# Mutating a minibinder against an Achromobacter XRE family regulator

The target is an XRE family transcriptional regulator from Achromobacter, or possibly one domain of it: MQFNSEIFFAAPREAPMEPMRFLEQSEIARCATYRQAVRLAWEQRQPHGMTMRTLAELCGMYPQHVSSYLHEDPLMPSGAPRLNLPADKISVFEAAVGNYAVSQYLIRLGHLTIMQEVIATQGRA

The starting design is a 94-residue minibinder: SAEANAPASAEDIREVLELIDRALRKLRRRLREVEASGGSAEAREEIARLKRWIDLLETLRIVMRGLLEQGAPGLVTNRRAAAIKEFPRMILSQ

Modelled complex:
Amino acid sequence: MQFNSEIFFAAPREAPMEPMRFLEQSEIARCATYRQAVRLAWEQRQPHGMTMRTLAELCGMYPQHVSSYLHEDPLMPSGAPRLNLPADKISVFEAAVGNYAVSQYLIRLGHLTIMQEVIATQGRA
Amino acid sequence: SAEANAPASAEDIREVLELIDRALRKLRRRLREVEASGGSAEAREEIARLKRWIDLLETLRIVMRGLLEQGAPGLVTNRRAAAIKEFPRMILSQ
Repeated sequence: MQFNSEIFFAAPREAPMEPMRFLEQSEIARCATYRQAVRLAWEQRQPHGMTMRTLAELCGMYPQHVSSYLHEDPLMPSGAPRLNLPADKISVFEAAVGNYAVSQYLIRLGHLTIMQEVIATQGRA
Repeated sequence: SAEANAPASAEDIREVLELIDRALRKLRRRLREVEASGGSAEAREEIARLKRWIDLLETLRIVMRGLLEQGAPGLVTNRRAAAIKEFPRMILSQ
């Protein structure tokens, strides 16, 4: 796996930084898909005027890929799947938009999925 | 309770990650064994379950590592950390 070297060079800062936000759990709960969580994170971005081009630059992503990640439709008109935000980009994406919506979604989904798997295992006993 | 809703520590998240890594090693070994044993209906069902569990744990590992890198372990409450630990512990106890 290759890391973006620019991330490592941006480490220490002396000035205060605006804290990242936790979104309300009710908003997270309405996300039915990973794509919807990524879109929610983008919709709630700080500053709200951030463009997709700026996001792409901050995250080391191509603007075309960002457009795909943020598109409402998971499919192209052709029926082919659109690209999703790669998992190894979640942290830099959340830092760029200033909130944890994608992580909140995945932790909630993981917890719920674990509960389902545990119940299913107990029922087989 | 207020304790269960309190934020998890970085140490708690590191423990989650250690348990996940141990469970993933066991699950991957078991998957190889079942895949080698044949194609019964029971084997196919177990393979599907093992793949779901591996995918779940790999996803959680990525998210938890990201939280440590961002200095935000407290996004996870103690309740959720405990639930997430319970699953790999169950796997390791089998």

The site is mostly helical. Target Y100, L106, I107, G110 and I114 form a largely nonpolar strip, bordered by polar residues such as S91, H111 and E117. The binder meets it with helix 2, helix 3 and the loop between them.

Nothing here is measured in a lab: every structure is computed, and every effect is judged by a structure prediction model's assessment of the interface. Each design makes one mutation in the baseline, the best binder so far.

## Helix 1 and the surface around target I114 and E117

Problem: What does I13L do in the binder's helix 1?

Solution: The mutation is predicted to be beneficial. Neither isoleucine nor leucine keeps steady contact with the target, but binder M64 now rests against target I107. Leucine suits helices well and may adjust the binder's internal packing, so the benefit is probably indirect. I13L joins the baseline.

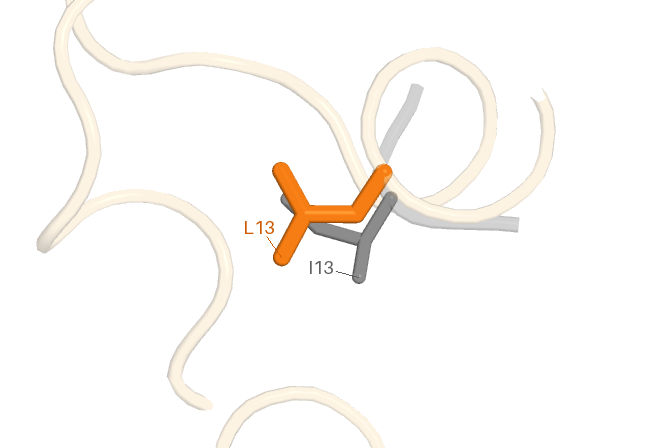
I13L, with no target residue near enough to draw; close-ups show the old side chain in gray, the new one in orange and target residues in blue. In every panel, a dashed line is a polar contact in that particular model; the description keeps to bonds found in a majority of the models.

Problem: How does I84V fare in helix 3?

Solution: It is predicted to be strongly deleterious. I84 lies against target I114, whereas with valine the model cannot place the binder confidently. Valine is only one carbon smaller, which suggests that this hydrophobic contact needs isoleucine's full reach.

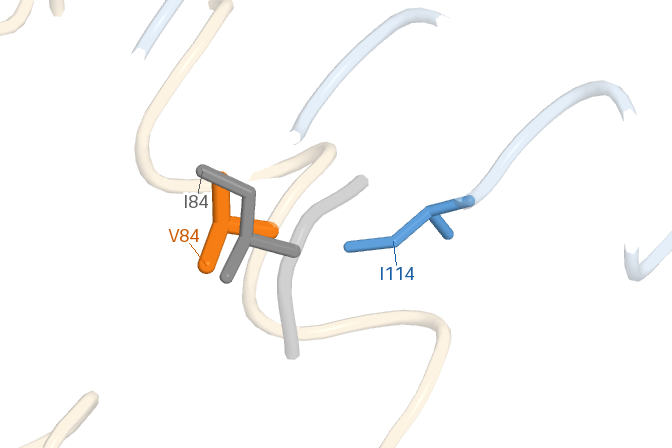
I84V beside target I114.

Problem: What follows from W53R in helix 2?

Solution: The predicted effect is highly deleterious. W53 both hydrogen-bonds to target E117 and lies against it. Arginine instead makes a salt bridge with E117 and a hydrogen bond to target T121. These polar links apparently cannot replace the broad, rigid surface of the indole ring.

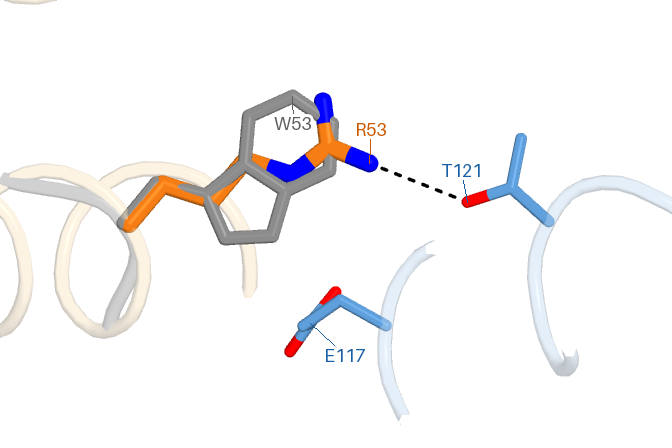
W53R with target E117 and T121, the old binder laid onto the new pose.

## The loop and target Y100

Problem: What happens when the loop carries A72M?

Solution: This design is predicted to be very deleterious. A72 sets its methyl group against target Y100, and methionine leaves the binding arrangement uncertain. There may be too little room beside the aromatic ring for a longer side chain.

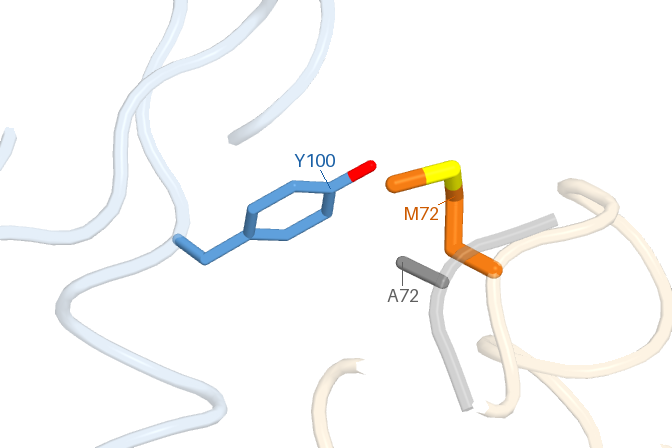
A72M beside target Y100.

Problem: What is the effect of L75M, further along the loop?

Solution: L75M is predicted to be neutral. Leucine touches target F22, Y100 and Q104. Methionine keeps F22 and Q104 and exchanges Y100 for S103 and I107. A flexible hydrophobic chain of similar size seems to fill the space about equally well. The baseline keeps leucine.

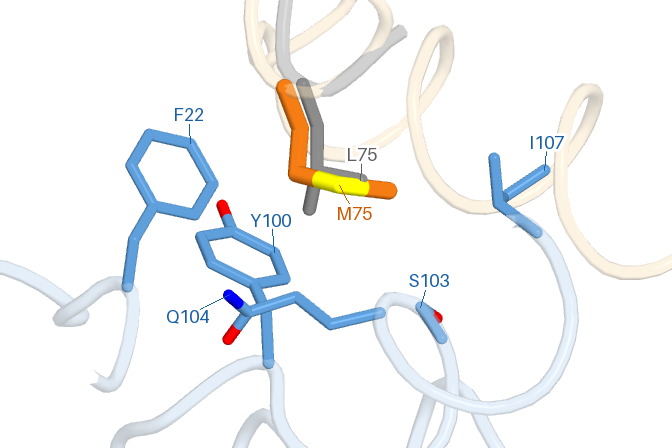
L75M among target F22, Y100, S103, Q104 and I107.

## The edge at target E117 and T121

Problem: What does R52G do to helix 2?

Solution: The prediction is strongly deleterious. R52 forms a salt bridge with target E117, and with glycine no reliable pose emerges. Glycine removes the charge and also tends to loosen helices, so either change could contribute.

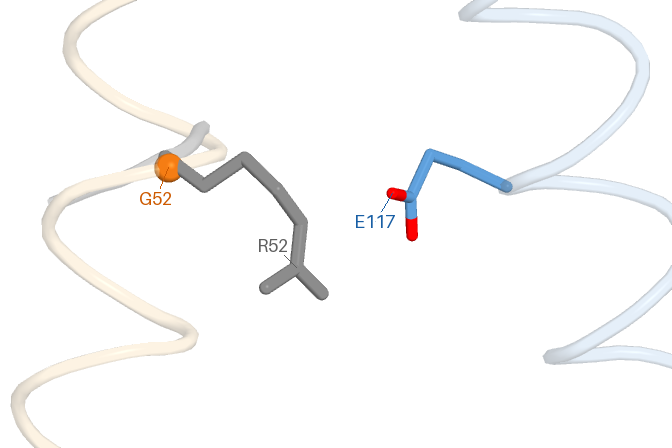
R52G near target E117, the variant laid onto the earlier design's pose.

Problem: How does helix 3 respond to M90F?

Solution: The mutation is predicted to be highly deleterious. In the baseline, M90 leans on target T121, but the phenylalanine design has no well-defined placement. A rigid ring may not fit where methionine can bend.

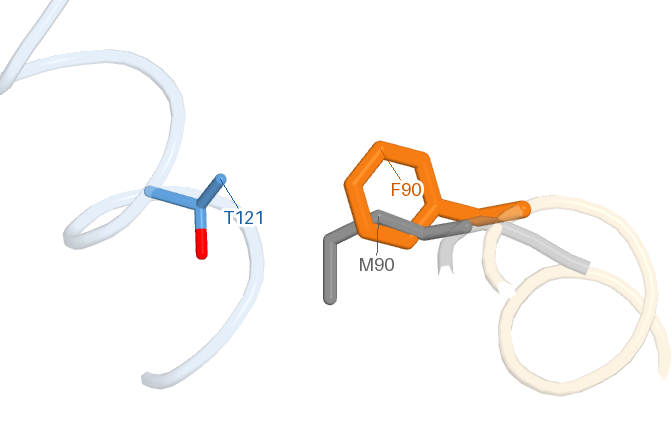
M90F beside target T121.

## Contacts from target Y100 to I114

Problem: What comes of A72V in the loop?

Solution: A72V is predicted to be very deleterious. Alanine's contact with target Y100 again gives way to an uncertain pose. Since both a long side chain and a short, branched one do poorly, the position probably needs to stay small.

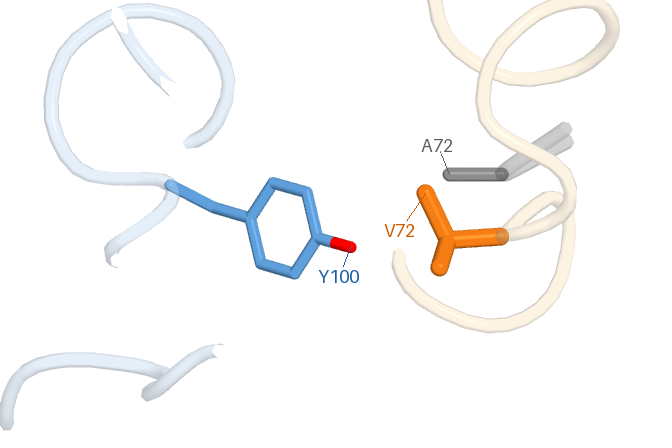
A72V beside target Y100.

Problem: What does R80T change in helix 3?

Solution: It is predicted to be beneficial. R80 touches and hydrogen-bonds to target H111, but it also presses against target R108, bringing two positive charges together. Threonine keeps both interactions with H111 and no longer meets R108, which probably relieves repulsion. The baseline now carries I13L and R80T.

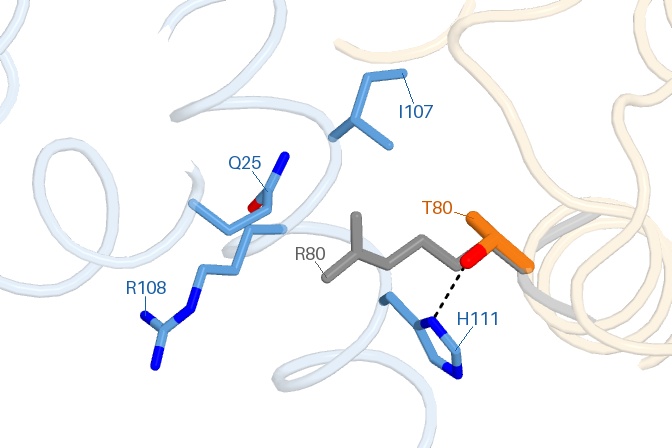
R80T with target Q25, I107, R108 and H111.

Problem: How does L67I fare in helix 2?

Solution: The predicted outcome is strongly deleterious. Leucine rests on target Y100, while isoleucine contacts I107 instead. Binder T59 also loses target L106, although binder L56 gains target I114 and binder Q70 touches and hydrogen-bonds to target S91. Branching next to the backbone may shift the helix, and the new contacts do not appear to compensate.

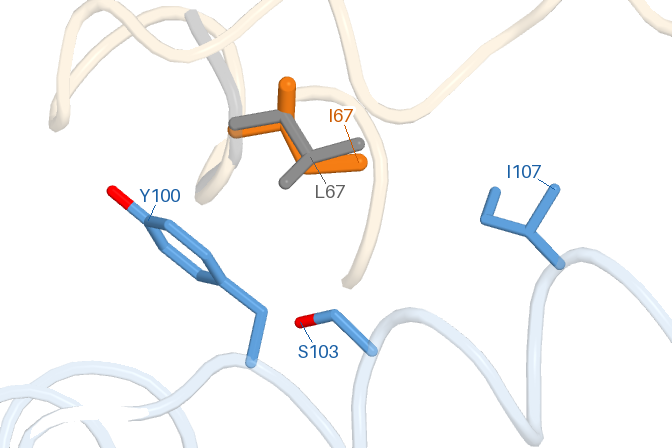
L67I with target Y100, S103 and I107.

Problem: What about L60I, on the same helix?

Solution: This mutation is also predicted to be highly deleterious. L60 only grazes target L106, G110 and I114. Isoleucine settles against I114, and binder Q70 gains a hydrogen bond to target S91. These contacts do not explain the result; isoleucine's branching may disturb the helix or its packing.

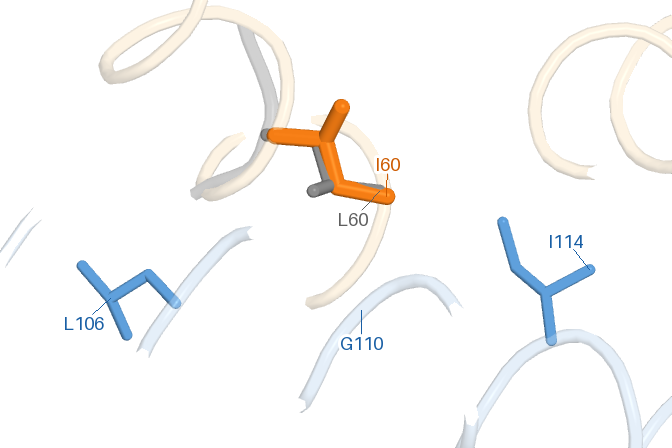
L60I with target L106, G110 and I114.

Problem: What is the effect of L75Y in the loop?

Solution: L75Y is predicted to be very deleterious. Tyrosine keeps target F22 and Q104 but loses Y100, while binder L56 gains target I114. Methionine loses Y100 too, without a penalty, so that loss alone is an unlikely cause. The stiff, polar-tipped ring probably fits less well, and it lacks methionine's contacts with S103 and I107.

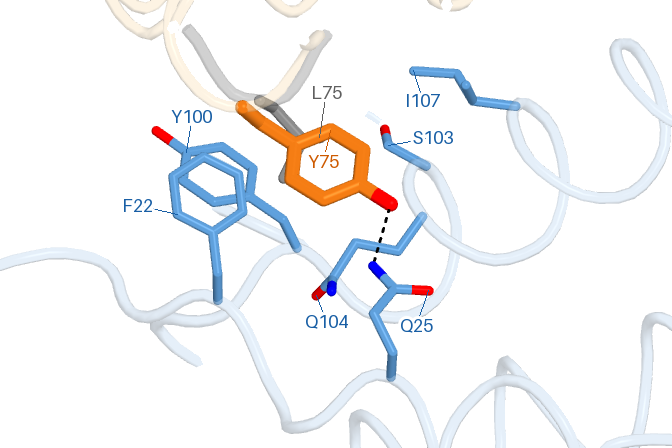
L75Y among target F22, Q25, Y100, S103, Q104 and I107.

## Polar residues around the rim

Problem: What happens with R52Y in helix 2?

Solution: The model predicts a strongly deleterious effect. Tyrosine cannot reproduce arginine's salt bridge to target E117, and the binder's position becomes uncertain. A large side chain does poorly just as glycine does, pointing to charge as the missing ingredient.

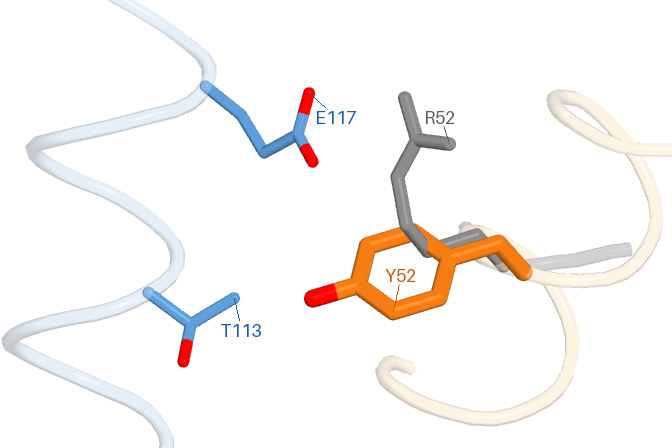
R52Y near target T113 and E117, the variant laid onto the earlier design's pose.

Problem: What does Q70R do at the end of helix 2?

Solution: The mutation is predicted to be beneficial. In the baseline, Q70 just brushes target M20 and Y100. Arginine lies along target S91 and Y100 and forms a salt bridge with E94, while binder L60 settles against target G110. Greater length and a complementary charge plausibly account for the gain. Q70R joins I13L and R80T in the baseline.

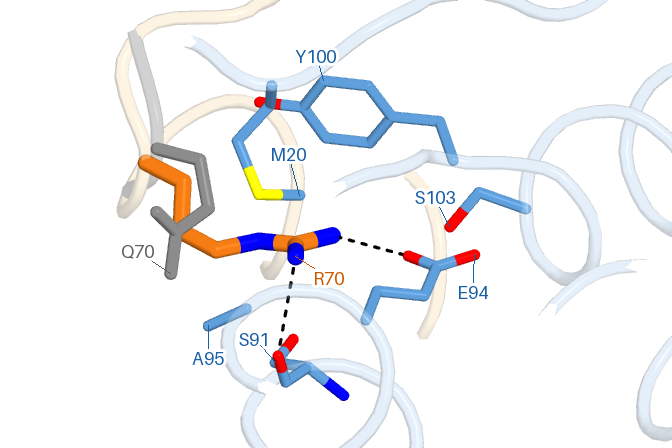
Q70R with target M20, S91, E94, A95, Y100 and S103.

Problem: How does the charge reversal R79E fare in helix 3?

Solution: Its predicted effect is neutral. Arginine and glutamate both rest against target H111, suggesting that this contact depends on the side chain's carbon stem more than on its charge. The baseline keeps arginine.

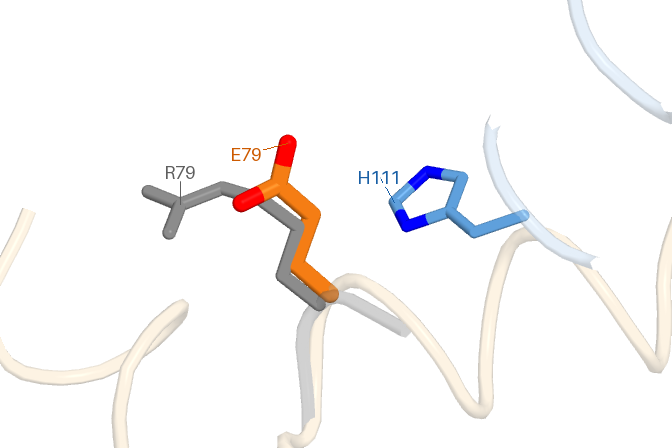
R79E beside target H111.

Problem: What follows from R52P in helix 2?

Solution: R52P is predicted to be highly deleterious. The salt bridge to target E117 disappears, proline makes no lasting target contact, and binder W53 no longer lies against E117. Proline may distort the helix, but the loss of positive charge is common to all three substitutions here.

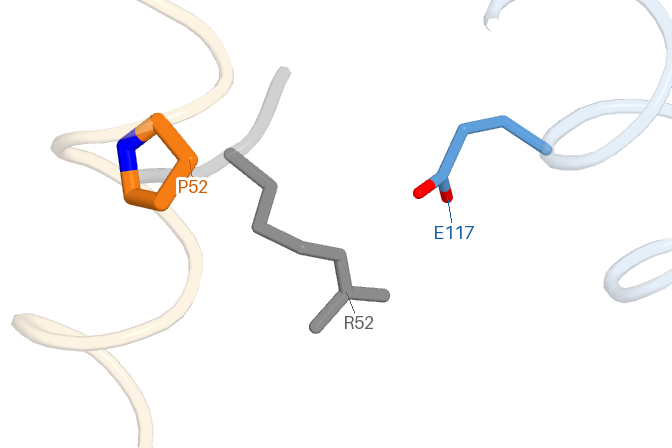
R52P near target E117.

## What this target wants from a binder

The best design combines I13L, R80T and Q70R. It is predicted to be far better than the start, with a confidently modelled interface.

Its sequence is: SAEANAPASAEDLREVLELIDRALRKLRRRLREVEASGGSAEAREEIARLKRWIDLLETLRIVMRGLLERGAPGLVTNRTAAAIKEFPRMILSQ

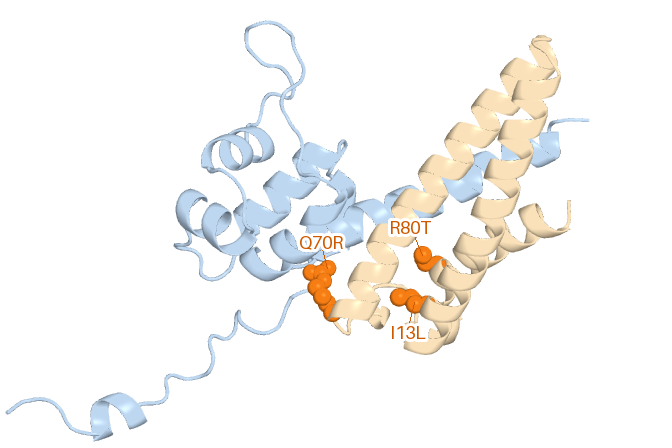
The whole final complex, with the target in pale blue, the binder in pale orange and the side chains that differ from the start as orange spheres.

The predictions favor closely fitted hydrophobic side chains along the target's strip. Binder L56, L60, V63 and M64 cover the region around target L106, I107 and G110, while binder I84 and F87 cover target I114. Around target Y100, they favor leucine at binder position 67, a small alanine at 72, and leucine or methionine at 75. Away from the interface, leucine is preferred to isoleucine at 13.

At the rim, the predictions favor complementary charges: binder R52 opposite target E117, supported by the ring of binder W53, and binder R70 opposite target E94. A short, uncharged threonine at binder position 80 keeps the hydrogen bond to target H111, while position 79 accepts either arginine or glutamate.

The predictions argue against placing a positive charge beside target R108, giving up binder R52 or W53, enlarging A72, shortening I84, or putting aromatic rings at 75 or 90. They also disfavor isoleucine at 60 and 67, where a seemingly conservative swap is costly even though it brings new contacts.